Side-chain replacements in a minibinder against a CHRD domain-containing protein

A loop proline, its rigid ring following directly after a pair of asparagines, marks the site we are studying on our target, a CHRD domain-containing protein. The binder is a helical minibinder of 65 residues. Every structure and effect described here comes from comparing computed predictions, not from measurement.

Target sequence: MKYVATMALMLSLGVATVYAQRYPVKMAYSGTSGASAINLQQPGTTTGEESFAGKGELGSFTFLLISAETTSPQQPPPSTCSGPTKLYFIRVAGAGVFRFHDGSLLKVNLTQGADCVDLAANHGICTLTLQITGGTGRFKDASGILTLAETNVPVLADALNNPVFFASTGEFTGTVSGVAREQDPQEERQ

Starting binder: MYKKKVKEALKEVKKFDGKNLSKPLKEQLIEILKYAIKSKTLTPQQENLIIRIVELILKEARKKE

Backbone model:
């Protein structure tokens, strides 16, 4: 009996040494972007709000981001921002949250970003770097960096012809560490 | 009459004398507006978008004078 109890305890401890795996992710999304009245206290910027839905290696999700973008374009634009009507604007601050189908939240801060706007082609290319700052549920100990690559097309303008609403499609890529085992989904509570 | 608003915007950029519009940015705005004047494929909505974005950039530069 003593050896059986010792063996069971040792087997318990052996299982507890399994480390959480890093998740390489590639998660496609679509949604909308537009102007926001939320004040991020960033001088010389406007605030945008983004609302996406998508799926990938971590499951299906919705995503909300609020970010500040400079109102004056950077000079010179980088060589990756091309075209005869290009403008390059910097995203200087922001925060976002993923809500996954199991109710877990994954939180991010914007650390770097820009929009390459092509006025004649009527679209923008957005690239963001997002630092994971934690979460809830299976993401409570999560860390890592995600890159967003996105295309925006204006779909609604105000009476002065200011674009106010954009259709957005894109992809998150990167690595998420510290993800707990996936739990059964709780998204179906009605 | 043709492209009147785009040509007017070009004149406004060329006249802009504020120190908060850098020379490289001013030159870029001029080139964007010259492209819009020469283009045969832009719709009036695309022209108005270009004009509006240029106006917002100039407005921001004026605030800091």

Each design makes one replacement in the baseline, meaning the best binder so far, and is compared with it.

We begin with R52D in binder helix 3, where the arginine lies against target N162 and hydrogen bonds to it. If this replacement is made, the binder is predicted to bind far worse. No reliable placement emerges for it, so we can only infer that a short, negative side chain suits this spot poorly.

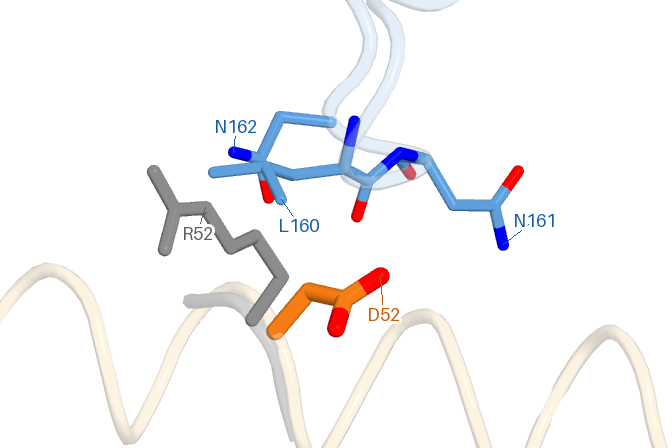
R52D beside target L160, N161 and N162, with the old side chain gray, the new one orange and target residues blue. In every panel, a dashed line is a polar contact in that particular model; the discussion ignores those that don't recur across predictions.

Q45M, also in helix 3, replaces a glutamine that only grazes target N161. Computationally, this binder binds better than the baseline, and M45 is carried forward. The methionine rests against target P154, V155, L156, A157 and P163. Its flexible, nonpolar chain probably covers a hydrophobic patch that glutamine left unused. Other contacts shift too, with binder P44 reaching target N161 and binder L42 leaving target A120.

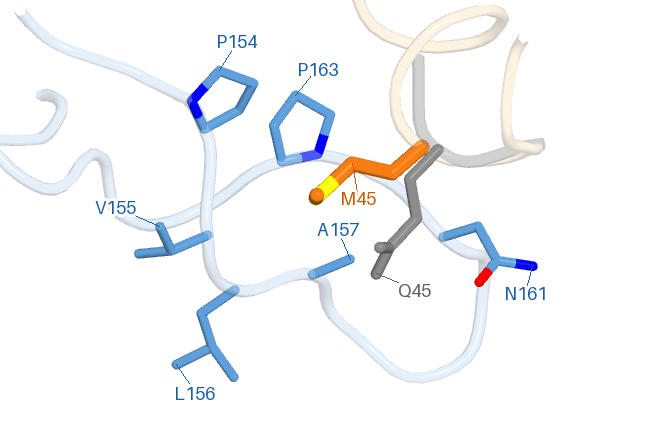
Q45M with target P154 to A157, N161 and P163, the old binder overlaid on the new pose.

E60I changes a glutamate farther along helix 3 that touches target G44 and T71. The model suggests that this leaves affinity far lower than before. Isoleucine keeps the T71 contact and loses G44. A branched hydrocarbon may be a poor substitute for a longer polar chain beside these target loops.

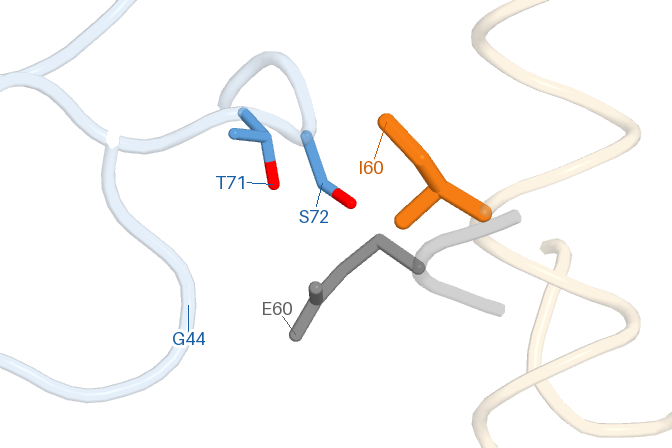
E60I beside target G44, T71 and S72.

In N48S, the original helix 3 asparagine leans on target N161 and hydrogen bonds to the backbone of target L160 and N161. With serine, the binder is expected to bind about as tightly, and the baseline keeps N48. Serine retains the N161 contacts and trades the L160 bond for one to target N162, while binder Y2 gains bonds to L160 and N161. A small, neutral hydrogen bonding group apparently suffices.

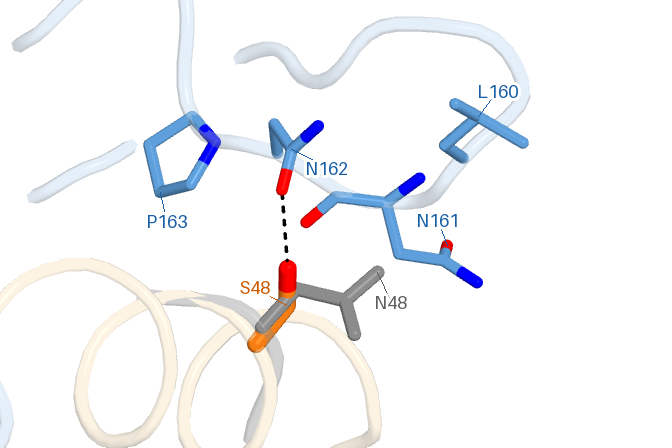
N48S beside the target loop from L160 to P163.

M45E replaces the methionine lying across target P154 to A157 and P163. With glutamate, the modelled complex seems far more loosely bound. The new side chain finds no lasting contact, probably because a nonpolar patch cannot repay the cost of stripping water from a carboxylate.

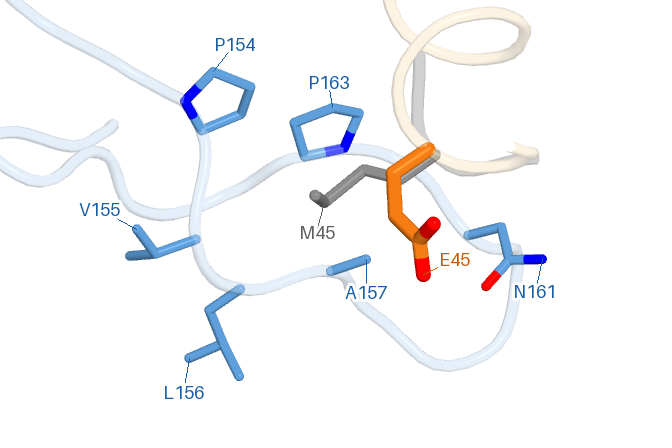
M45E with target P154 to A157, N161 and P163.

N48D alters the asparagine bonded to the backbone of target L160 and N161. If it is made, predicted binding becomes much worse. Aspartate loses those bonds and merely brushes N161. It has nearly the shape of asparagine, but it is charged and its side chain cannot donate a hydrogen bond, either of which could account for the loss.

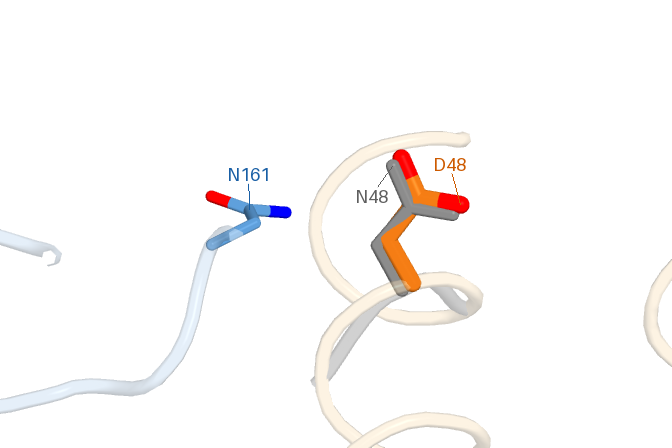
N48D beside target N161, the old binder overlaid on the new pose.

I53R replaces a helix 3 isoleucine in light contact with target L87, F89 and L119. Computationally, the arginine design compares very unfavorably with the baseline. Arginine actually makes fuller contact with F89 and L119, but it likely pays for bringing a charge among hydrophobic groups. More contact need not mean a better interface.

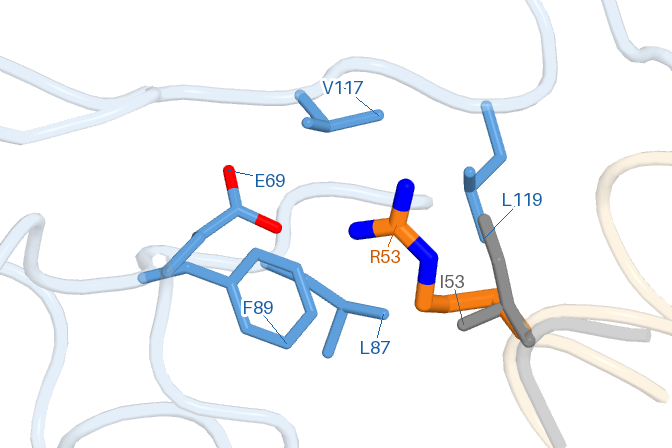
I53R among target E69, L87, F89, V117 and L119.

L56Y changes a helix 3 leucine that just reaches target T71. The model suggests a large drop in affinity. Tyrosine settles against target T46 and T71, while binder M45, L49 and E60 lose contact with target L156, F166 and G44, respectively. The larger ring may gain its contacts by unseating the rest of the helix.

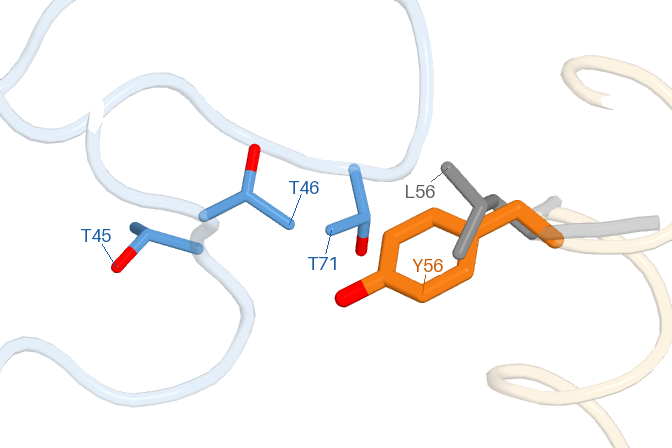
L56Y beside target T45, T46 and T71.

I32R takes us to binder helix 2, where isoleucine sits against target T85, L87 and L119. With arginine, the binder is expected to bind far less tightly. It touches target P84, T85 and L87 and bonds to the backbone of target G83 and K86, but it leaves L119, and binder Q28 loses its own bond to K86. The new polar contacts apparently cannot make up for those displaced.

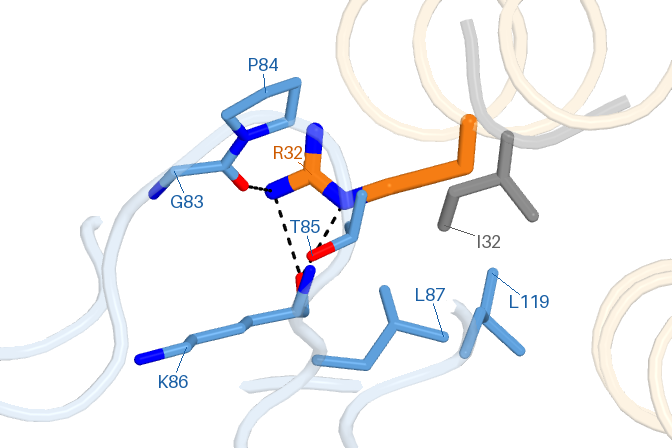
I32R with target G83 to L87 and L119.

R52Y replaces an arginine that has no persistent target contact in the current baseline. With tyrosine, the predicted complex seems much more loosely bound. The ring meets target P163, while binder M45 loses target V155 and L156. Its rigid bulk may disturb the seating of that methionine.

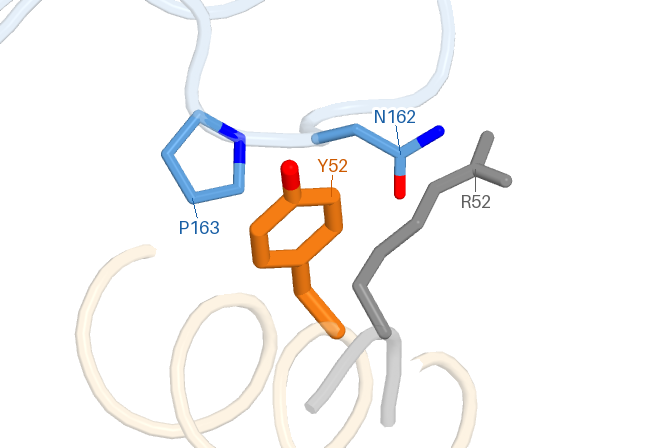
R52Y beside target N162 and P163.

L25D changes a helix 2 leucine resting on target P73 and Q75. If it is made, the binder is predicted to bind far worse. The model cannot place this binder with confidence, leaving no new contacts to inspect. Losing nonpolar cover for the proline ring is a plausible cause.

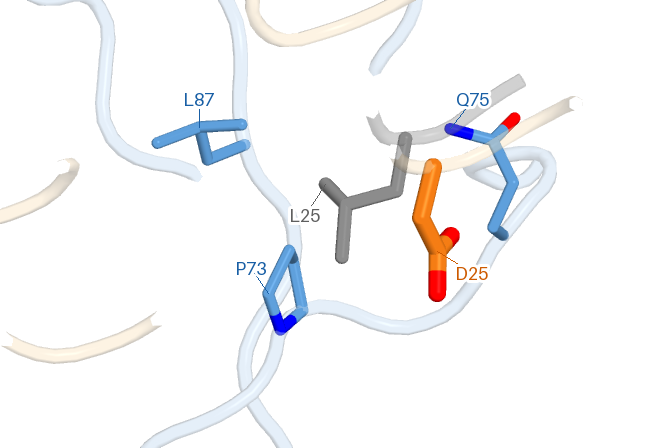
L25D beside target P73, Q75 and L87.

I32M revisits the isoleucine against target T85, L87 and L119. Computationally, this binder binds less well than the baseline, though the loss is smaller than with arginine. Methionine keeps L87 and L119 but gives up T85. Hydrophobicity alone seems insufficient here, and the branched shape of isoleucine probably matters too.

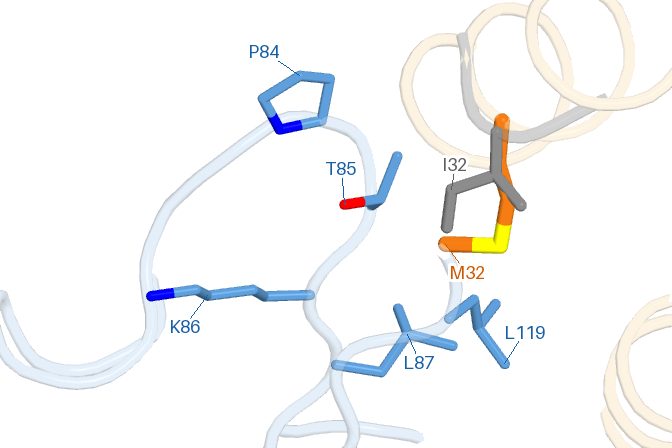
I32M with target P84 to L87 and L119.

L25F exchanges the leucine on target P73 and Q75 for an aromatic residue. The model suggests that affinity stays about where it was, so L25 remains. Phenylalanine preserves those contacts and adds target L87. This position appears to accept a larger nonpolar group without profiting from it.

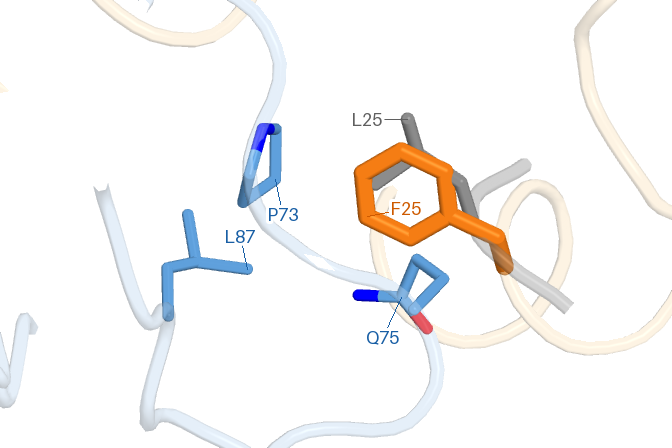
L25F beside target P73, Q75 and L87.

E31N replaces a helix 2 glutamate that makes no consistent contact with the target. With asparagine, the binder is expected to bind more tightly, and N31 joins M45 in the baseline. The asparagine has no consistent target contact either, so the contacts do not explain the gain.

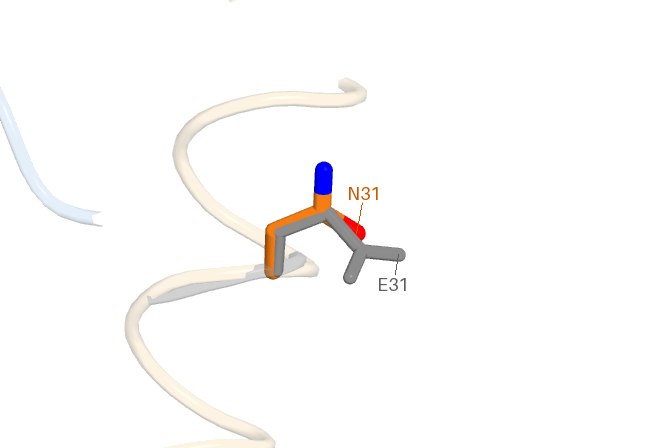
E31N on the binder, with no target residue near enough to draw.

Q28N shortens a helix 2 glutamine that hydrogen bonds to the backbone of target P84 and K86. With this replacement, the modelled complex seems far more loosely bound. Asparagine loses the bonds and only skims target Q75 and P84. The amide is the same, but with one less methylene it probably cannot reach its partners.

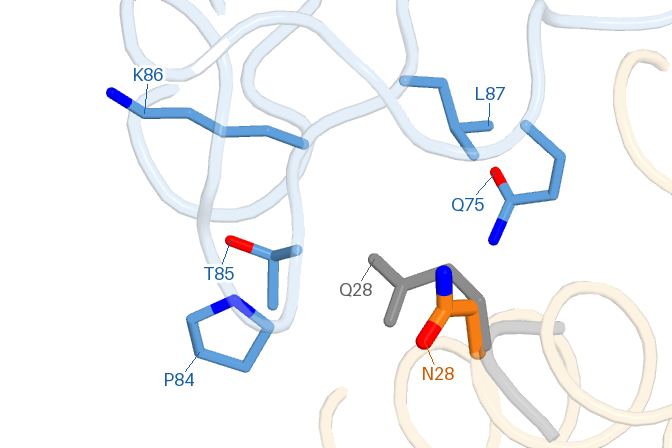
Q28N with target Q75 and P84 to L87.

R52M replaces the arginine, which in this baseline hydrogen bonds to the backbone of target P163. If it is made, the binder is predicted to bind about equally well, and R52 stays. Methionine lies against P163, and binder N48 gains a bond to target N162. Taken with aspartate and tyrosine, this suggests that a long, flexible chain matters more here than positive charge.

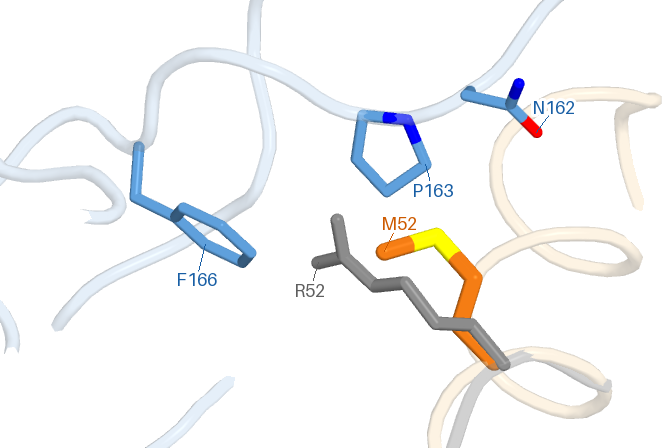
R52M beside target N162, P163 and F166.

N48E again changes the asparagine that holds the backbone of target L160 and N161. Computationally, this binder binds far less well than the baseline. It shifts on the target, and glutamate makes only glancing contact with N161. Both acids fare badly where serine is tolerated, so the loop likely prefers a neutral hydrogen bond donor.

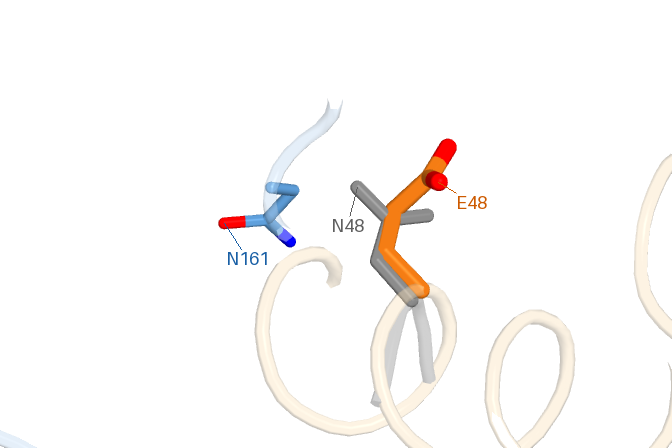
N48E beside target N161, the old binder overlaid on the new pose.

Y35I replaces a helix 2 tyrosine touching target T85 and A120. The model suggests that affinity is essentially unchanged, and the baseline keeps Y35. Isoleucine retains only T85, which implies that the ring and its reach to A120 are dispensable.

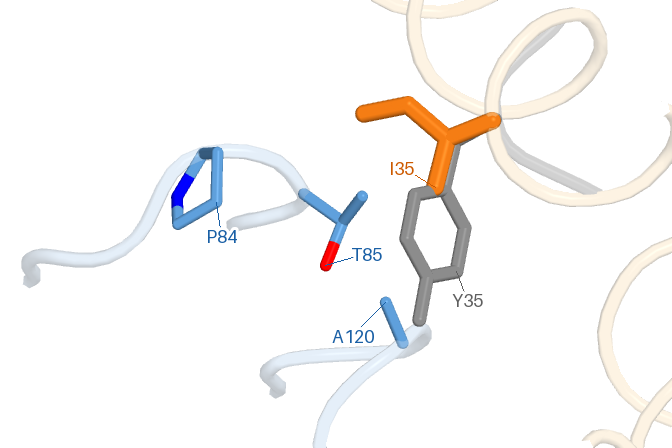
Y35I beside target P84, T85 and A120.

The best design overall carries Q45M and E31N. It is predicted to bind far better than the starting binder, and its interface is modelled with confidence.

Final binder: MYKKKVKEALKEVKKFDGKNLSKPLKEQLINILKYAIKSKTLTPMQENLIIRIVELILKEARKKE

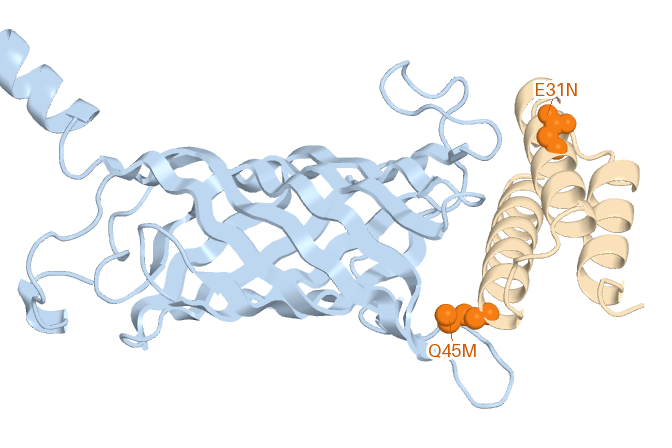
The final complex, with the target pale blue, the binder pale orange and the side chains that differ from the start as orange spheres.

On binder helix 3, the predictions favor methionine at 45 to cover target P154 to A157 and P163, and a small, neutral hydrogen bond donor at 48 for the loop around target N161. They also favor a long, flexible chain at 52, isoleucine over arginine at 53, leucine over tyrosine at 56, and glutamate over isoleucine at 60. Binder L49, I50 and I57 add nonpolar contacts, though no replacement tests them.

On binder helix 2, the predictions favor leucine or phenylalanine at 25 against target P73, glutamine at 28 to reach the backbone of target P84 and K86, and isoleucine at 32 against target T85, L87 and L119. Position 35 accepts tyrosine or isoleucine, and asparagine is preferred to glutamate at 31 for no visible reason. They argue against acids at 25, 45, 48 and 52, arginine at 32 and 53, tyrosine at 52 and 56, and a shorter amide at 28.